A lone phenylalanine, set in a helix among lysines and glutamines, stands out in this site on translation initiation factor IF-3 from the Parcubacteria group. Nearby strands and loops carry isoleucines and valines.

The target's sequence is: MRISPVRLIDEEGQQVGVVPTEQALQMARERELDLVEIVPSVRPPIVKIMDFGKFQYQKAKEEQQQRSKQKKTEVKGIRLGLKTDDHDLDVRRKQAEKFLSQGNKVKIEIRLRGREKAHQPLARQTLNNFIMSISSPSKIEQEIKKFPGGFNVVIAPK

The starting minibinder, which meets it with two helices, is: SLMERMIDAYIPLLAAVWRAEGRAKRRARRRGLSTTAIEQEFQRLRRAMNAVFLRLIERERERERARELGLGGHHHDDQ

Here is the predicted structure of the unmutated complex.
Amino acid sequence: MRISPVRLIDEEGQQVGVVPTEQALQMARERELDLVEIVPSVRPPIVKIMDFGKFQYQKAKEEQQQRSKQKKTEVKGIRLGLKTDDHDLDVRRKQAEKFLSQGNKVKIEIRLRGREKAHQPLARQTLNNFIMSISSPSKIEQEIKKFPGGFNVVIAPK
Amino acid sequence: SLMERMIDAYIPLLAAVWRAEGRAKRRARRRGLSTTAIEQEFQRLRRAMNAVFLRLIERERERERARELGLGGHHHDDQ
């Protein structure tokens, strides 16, 4: 994209004014910096000479902070299998604790496949044992319920 | 046009905020302090400024479009 001209602010924050895009690019190159669009959807574009990687990092960090400040309840999913070993269960337990510490609800599913569907009491017990192993403060929001593929439960931070 | 004047007025303000950040970061470096919190605070400020400015620009675009179509008989309201 080569929209020309541009409204340029230099690396020190001085207004350069309206310049051809090629001139702005050359100025950025001479300073070993980038030409960055700093105000979206305005024409001619408002651009600044600055480090693009730093701009992208700060933008991403700000967006992360805004999401964490929003009081938005999300339901995060964790899936277990009937044959999930102790190591993998521990990984999923820690993941559930992380989601709860972030203020999210957690939907925990155990899916039964093929012949496993004959082991519904074991599946329910496995899910219950997993819930009891979570050390973070939590409460059951939706009790263990059956669905066609297995069992699920929803827990929330306390 | 009014839109061009709005943009021309906004650029000096935005540039001044960039220079203010530069000054704050230089002061922090002389004191041996990190500049990360300063950068984040100023980026938040600039994002808020851009959001307000772009809403004003979009409102003016709507007014201009209405004038071109002969729909805006009430365009003499204040800014």
């Amino acid at each position: 994209m080569r929209i020309s001209p541009v409204r340029l602010i230099d690396e020190e924050g001085q207004q350069v004014g309206v310049v051809p895009t090629e001139q702005a690019l050359q100025m950025a190159r001479e300073r070993e910096l980038d030409l960055v669009e700093i105000v979206p959807s305005v024409r001619p574009p408002i651009v600044k000479i600055m480090d693009f990687g730093k701009f992208q990092y700060q933008k991403a960090k700000e967006e992360q902070q805004q999401r964490s400040k929003q009081k938005k309840t999300e339901v995060k999913g964790i899936r277990l299998g009937l044959k999930t070993d102790d190591h993998d269960l521990d990984v999923r337990r820690k993941q559930a604790e992380k989601f709860l510490s972030q203020g999210n609800k957690v939907k925990i599913e155990i899916r039964l496949r093929g012949r496993e569907k004959a082991h519904q009491p074991l599946a329910r017990q496995t899910l219950n044992n997993f819930i009891m192993s979570i050390s973070s403060p939590s409460k059951i929001e939706q009790e263990i319920k059956k669905f066609p593929g297995g069992f699920n439960v929803v827990i929330a931070p306390k | 046009s009014l839109m061009e004047r709005m943009i021309d007025a906004y650029i000096p303000l935005l540039a001044a905020v960039w220079r203010a950040e530069g000054r704050a970061k230089r002061r922090a470096r002389r004191r041996g302090l990190s500049t990360t919190a300063i950068e984040q605070e100023f980026q938040r400020l600039r994002r808020a400024m851009n959001a307000v400015f772009l809403r004003l620009i979009e409102r003016e675009r709507e007014r201009e479009r209405a004038r071109e179509l002969g729909l805006g008989g009430h365009h003499h309201d204040d800014q």

All structures and outcomes here are computed, not measured at the bench. Each variant is compared with the working design, the best one so far, and all mutations are in the binder.

What happens with I7V and N50V?

Predicted binding is much weaker. On helix 1, the shorter V7 keeps the target's R7 but loses V42. On helix 2, V50 touches the target's V39 but cannot replace asparagine's hydrogen bond to the I38 backbone. Either loss could be responsible.

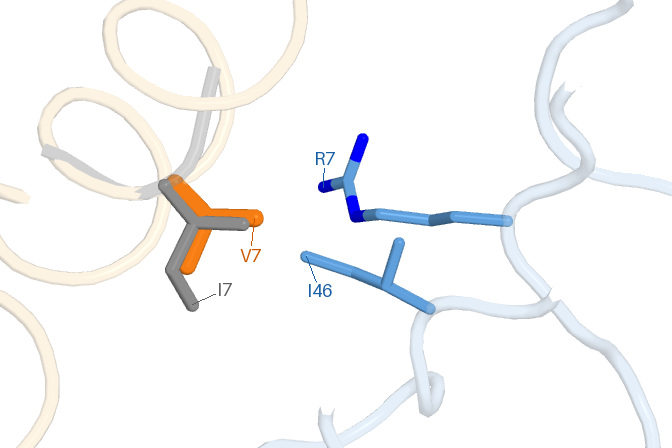
I7V beside the target's R7 and I46, with the old binder laid onto the new pose, the old side chain gray, the new one orange and target residues blue. In every panel, a dashed line is a polar contact in that particular model; only those that persist from model to model count as bonds in the text.

How do P12H and A15N fare?

The modelled interface deteriorates sharply, and the binder has no reliable placement. P12 and A15 normally rest against the target's Q15 and I9, respectively, where larger polar side chains may not fit.

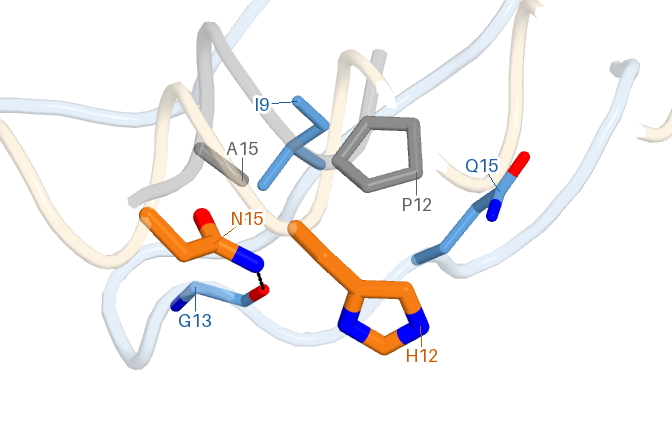
A15N and P12H with the target's I9, G13 and Q15.

What about E39L with Q40R?

The predicted effect is strongly negative, and the pose becomes uncertain. Leucine cannot keep E39's salt bridge to the target's K54, while arginine brings positive charge to where Q40 meets the target's K61. Both plausibly suit this lysine-rich helix poorly.

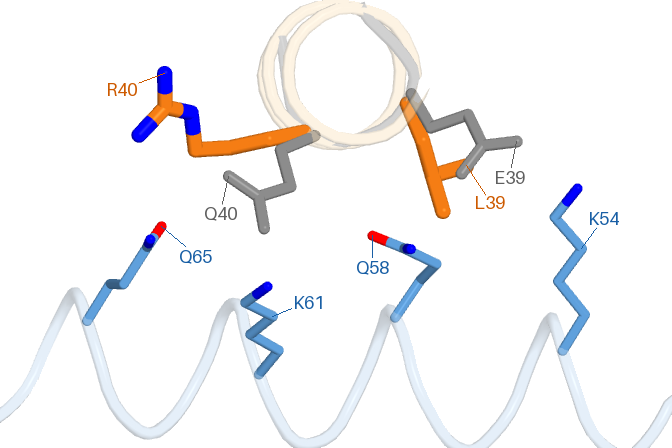
Q40R and E39L, laid onto the earlier pose, near the target's K54, Q58, K61 and Q65.

What do I11A and T36E do?

This variant outperforms the start in silico and becomes the working design. T36 only grazes the target's K61, whereas E36 forms a salt bridge with it and a hydrogen bond to Y57. A11 keeps the target's R7 but gives up I9, Q15 and I46. Along helix 2, I57 gains the target's V42 as L54 leaves its P40. The new charge pair is a likely contributor, though neither mutation is tested alone.

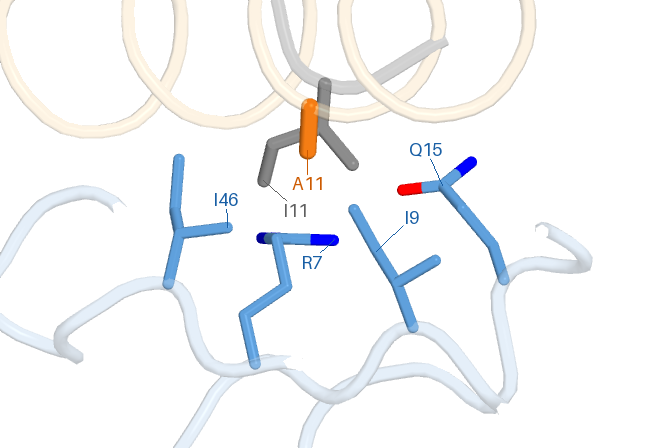
I11A among the target's R7, I9, Q15 and I46.

Where do L14W and F53M lead?

To far weaker predicted binding, with no dependable pose. L14 sits at the edge of the target's I38, V39 and I46, perhaps with too little room for tryptophan. Methionine also removes the ring that F53 lays against the target's V39.

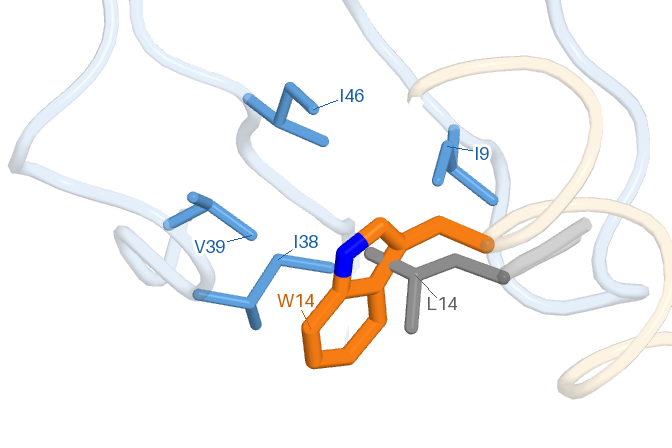
L14W with the target's I9, I38, V39 and I46.

How does R19Q with F53Y compare?

It underperforms in silico. Q19 preserves arginine's hydrogen bond to the backbone of the target's G13, but the more polar Y53 only brushes V39 and V42. The binder's Y10 picks up V39, and its A15 loses I9. Looser hydrophobic packing may be the cost, though the lost charge could matter too.

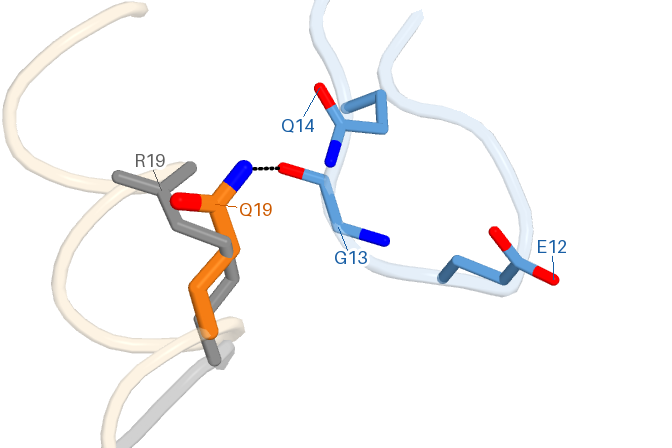
R19Q beside the target's E12, G13 and Q14.

What follows from E39R and R61L?

A large negative predicted effect, and an unsettled pose. E39R reverses a charge paired with the target's K54, at a position that also hydrogen-bonds to Q58, so repulsion is plausible. Leucine, meanwhile, cannot supply R61's hydrogen bond to the backbone of the target's S41.

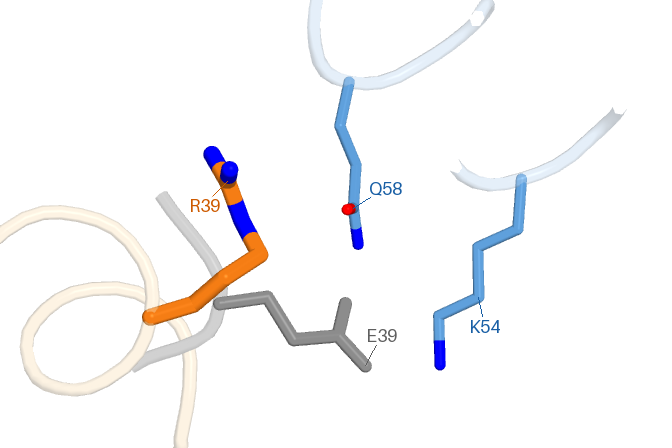
E39R with the target's K54 and Q58.

And A15N combined with R44Y?

The modelled interface deteriorates badly, leaving no trustworthy contacts. R44 only skims the target's E62 and Q65 in the working design, while A15 sits against its I9. Both variants containing A15N fare poorly, which suggests that this spot prefers something small and nonpolar, although each carries another mutation.

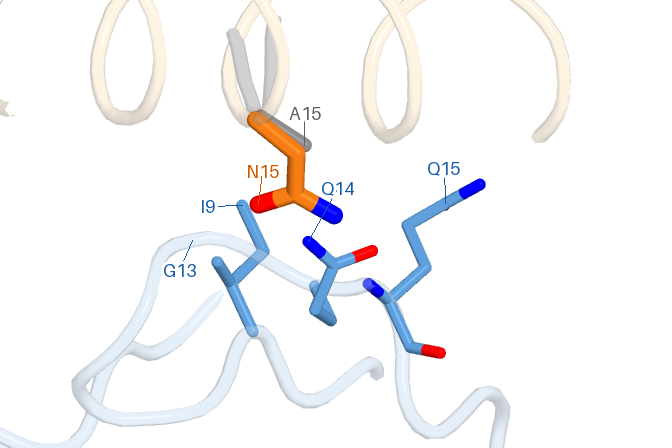
A15N, laid onto the earlier pose, near the target's I9, G13, Q14 and Q15.

What is the effect of R19V and F53A?

Predicted binding is far weaker, and the binder cannot be placed with confidence. Valine's side chain cannot hydrogen-bond to the target's G13 as R19 does, and alanine is probably too short to cover the target's V39.

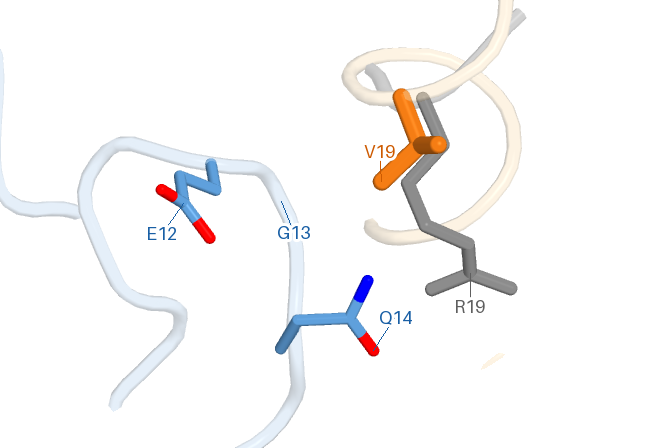
R19V, laid onto the earlier pose, by the target's E12, G13 and Q14.

How do E39N and I57H turn out?

The predicted effect is negative. N39 still touches the target's Q58 but loses both the hydrogen bond to it and the salt bridge to K54. H57 meets the target's V42 as isoleucine does, so the missing negative charge seems the likelier cause.

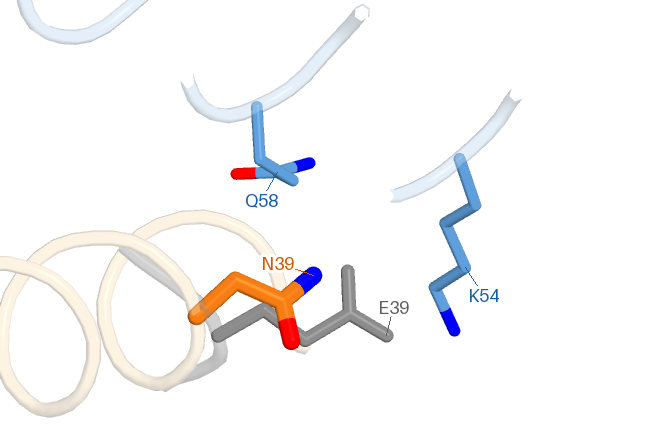
E39N next to the target's K54 and Q58.

What comes of K25W with Q40D?

Predicted binding is about the same, and the working design stays. W25 removes a positive charge near the target's K54 but finds no lasting contact. D40 adds a salt bridge to the target's K61, while the binder's E39 loses its hydrogen bond to Q58. These changes may cancel out.

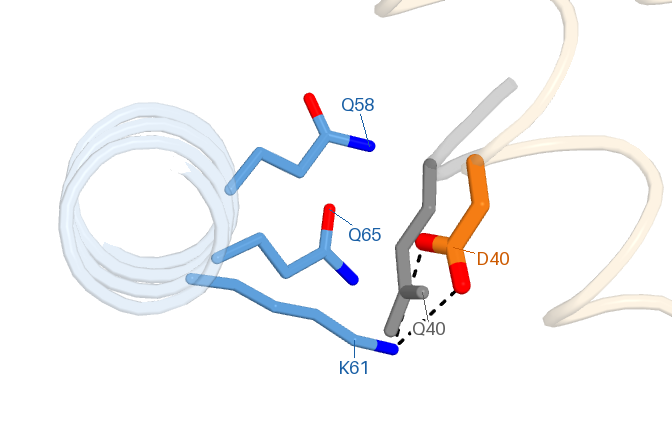
Q40D with the target's Q58, K61 and Q65.

What if the mutations are Q43H and A48R?

The modelled interface improves, and both are carried forward. Q43 hardly reaches the target's E62, but the histidine ring lies against Q58, K59 and E62. R48 has no consistent target contact, so the added packing is the more evident explanation, though an indirect effect of R48 remains possible.

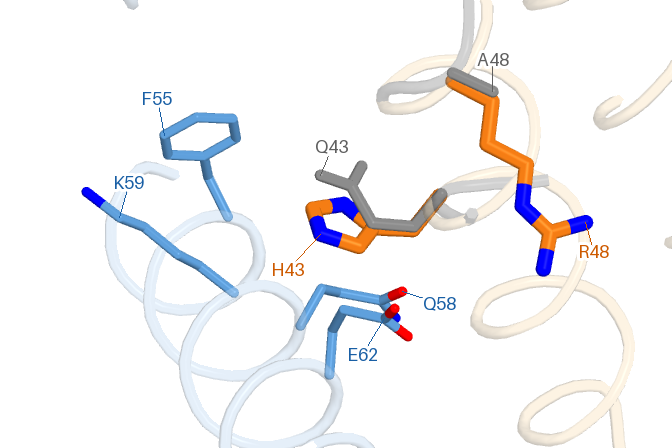
Q43H and A48R, shown with the target's F55, Q58, K59 and E62.

How does the design respond to Y10T and Q40I?

It underperforms in silico by a wide margin. T10 settles against the target's I46, which tyrosine only grazes. I40 touches the target's K61 and E62 but loses glutamine's hydrogen bond to Q65. Neighboring binder residues gain some packing, yet E36 loses its salt bridge to K61, and R47 its packing against E62. New nonpolar contact apparently does not repay the polar losses.

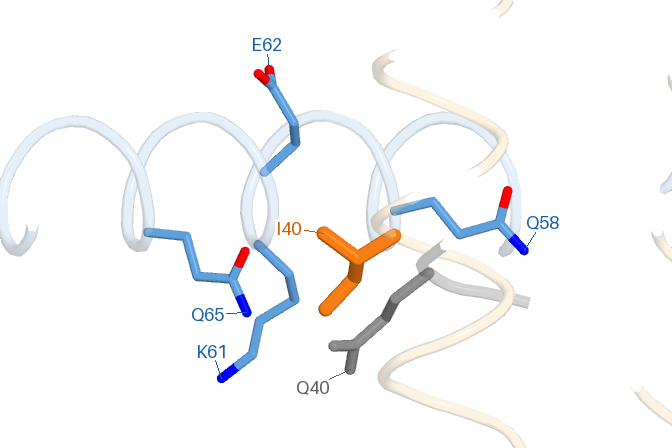
Q40I among the target's Q58, K61, E62 and Q65.

What about R19H together with N50F?

The predicted effect is heavily negative, with no credible pose. R19 and N50 hydrogen-bond to the target's backbone at G13 and I38, respectively. Histidine may not reach the former, and phenylalanine offers the latter bulk without a polar group.

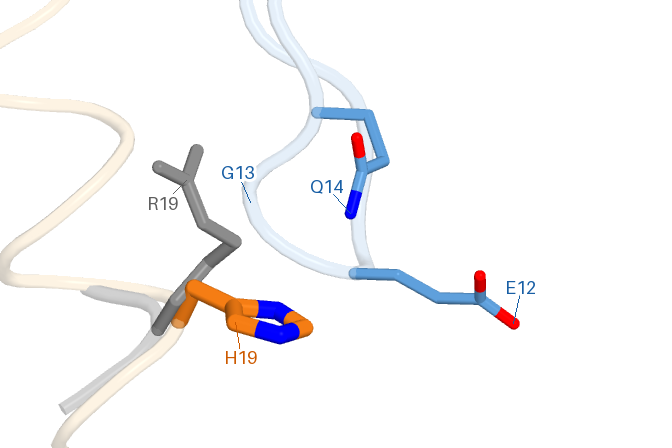
R19H near the target's E12, G13 and Q14.

What do Y10N and K25L bring?

Much weaker predicted binding and an unresolved pose. The contacts do not readily explain this: Y10 only lightly meets the target's V39 and I46, and replacing K25 should ease repulsion from the target's K54.

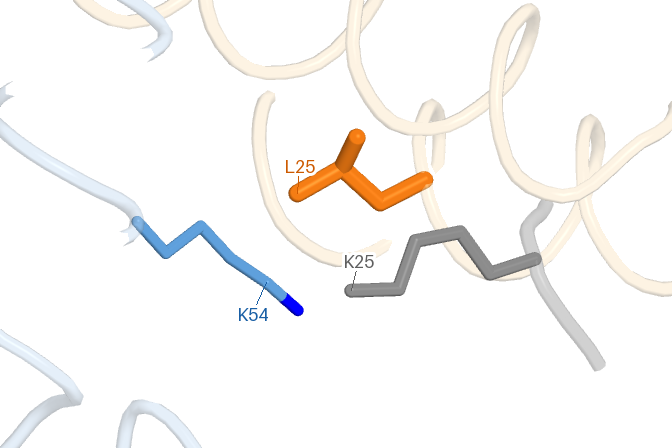
K25L, laid onto the earlier pose, beside the target's K54.

How do P12A and H43F perform?

Predicted binding is stronger, and both join the working design. F43 keeps histidine's contacts with the target's Q58, K59 and E62 and adds F55, a natural partner for a nonpolar ring. A12 largely withdraws from the target's Q15, but replacing proline may steady helix 1. The binder's D8, A11 and R44 also gain packing against R7, I46 and E62, respectively. The credit cannot be divided between the mutations.

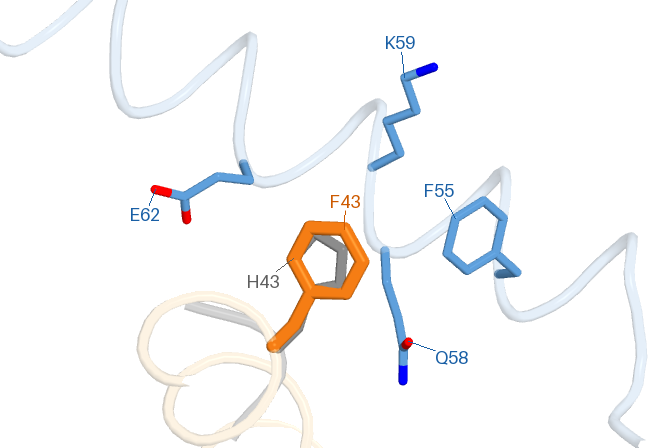
H43F with the target's F55, Q58, K59 and E62.

What results from R19T and F53L?

The modelled interface deteriorates. T19 loses the hydrogen bond to the target's G13, and L53 makes only glancing contact with its V39 and V42. The binder's A11 and A15 also come away from I46 and I9, so the smaller side chains seem to loosen the fit nearby.

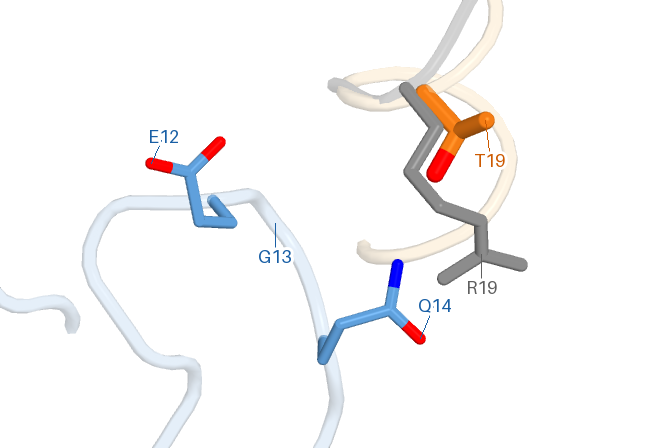
R19T alongside the target's E12, G13 and Q14.

And how does L14I with W18Q fare?

It greatly underperforms in silico, and its placement is unreliable. W18 spans the target's I9, I38 and K48, a surface that the smaller, polar glutamine is unlikely to cover. Isoleucine's different branching may also disturb L14's fit against the target's I46.

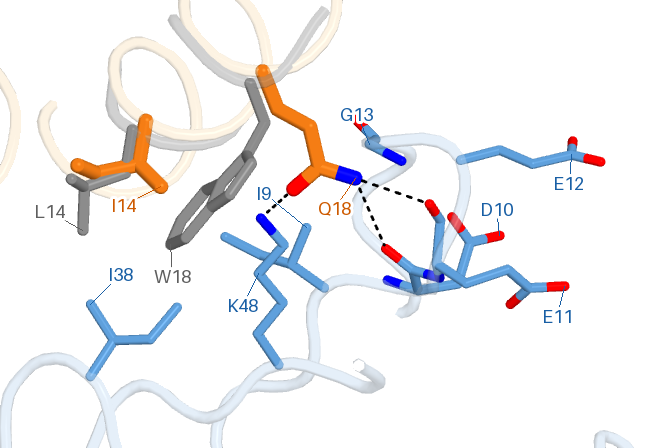
W18Q and L14I with target residues including I9, I38 and K48.

Which design comes out best?

The one carrying I11A, P12A, T36E, Q43F and A48R. Its predicted binding is far stronger than the start's, and its interface is modelled with confidence.

Its sequence is: SLMERMIDAYAALLAAVWRAEGRAKRRARRRGLSTEAIEQEFFRLRRRMNAVFLRLIERERERERARELGLGGHHHDDQ

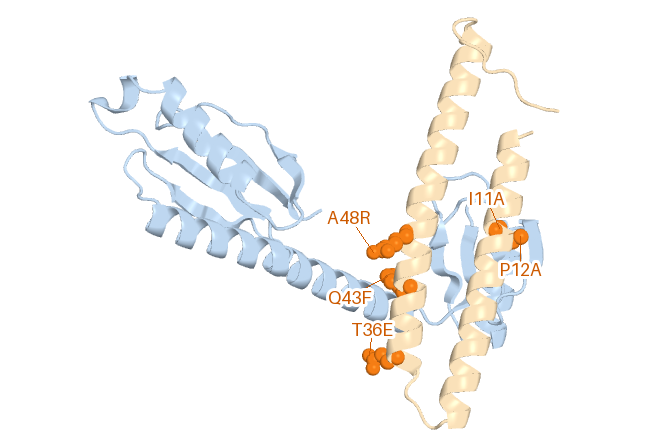
The whole final complex, with the target pale blue, the binder pale orange and the side chains that differ from the start as orange spheres.

What, then, does this target want from a binder?

Along the target's helix, the predictions favor complementary charges: binder glutamates at 36 and 39 facing K61 and K54, and arginines at 44 and 47 facing E62. Between them they favor a ring at 43, with phenylalanine reaching the target's F55.

Across the strands and loops, they favor the binder's I7, L14, W18, F53 and I57 against the target's isoleucines and valines, with alanines at 11, 12 and 15. The binder's R19, N50 and R61 supply hydrogen bonds to the target's backbone, and its D8 pairs with R7.

The predictions disfavor variants that remove the negative charge at 39, enlarge 14 or 15, replace Y10, W18 or F53, or give up those backbone hydrogen bonds. Because the mutations come in pairs, each preference for a single position remains an inference.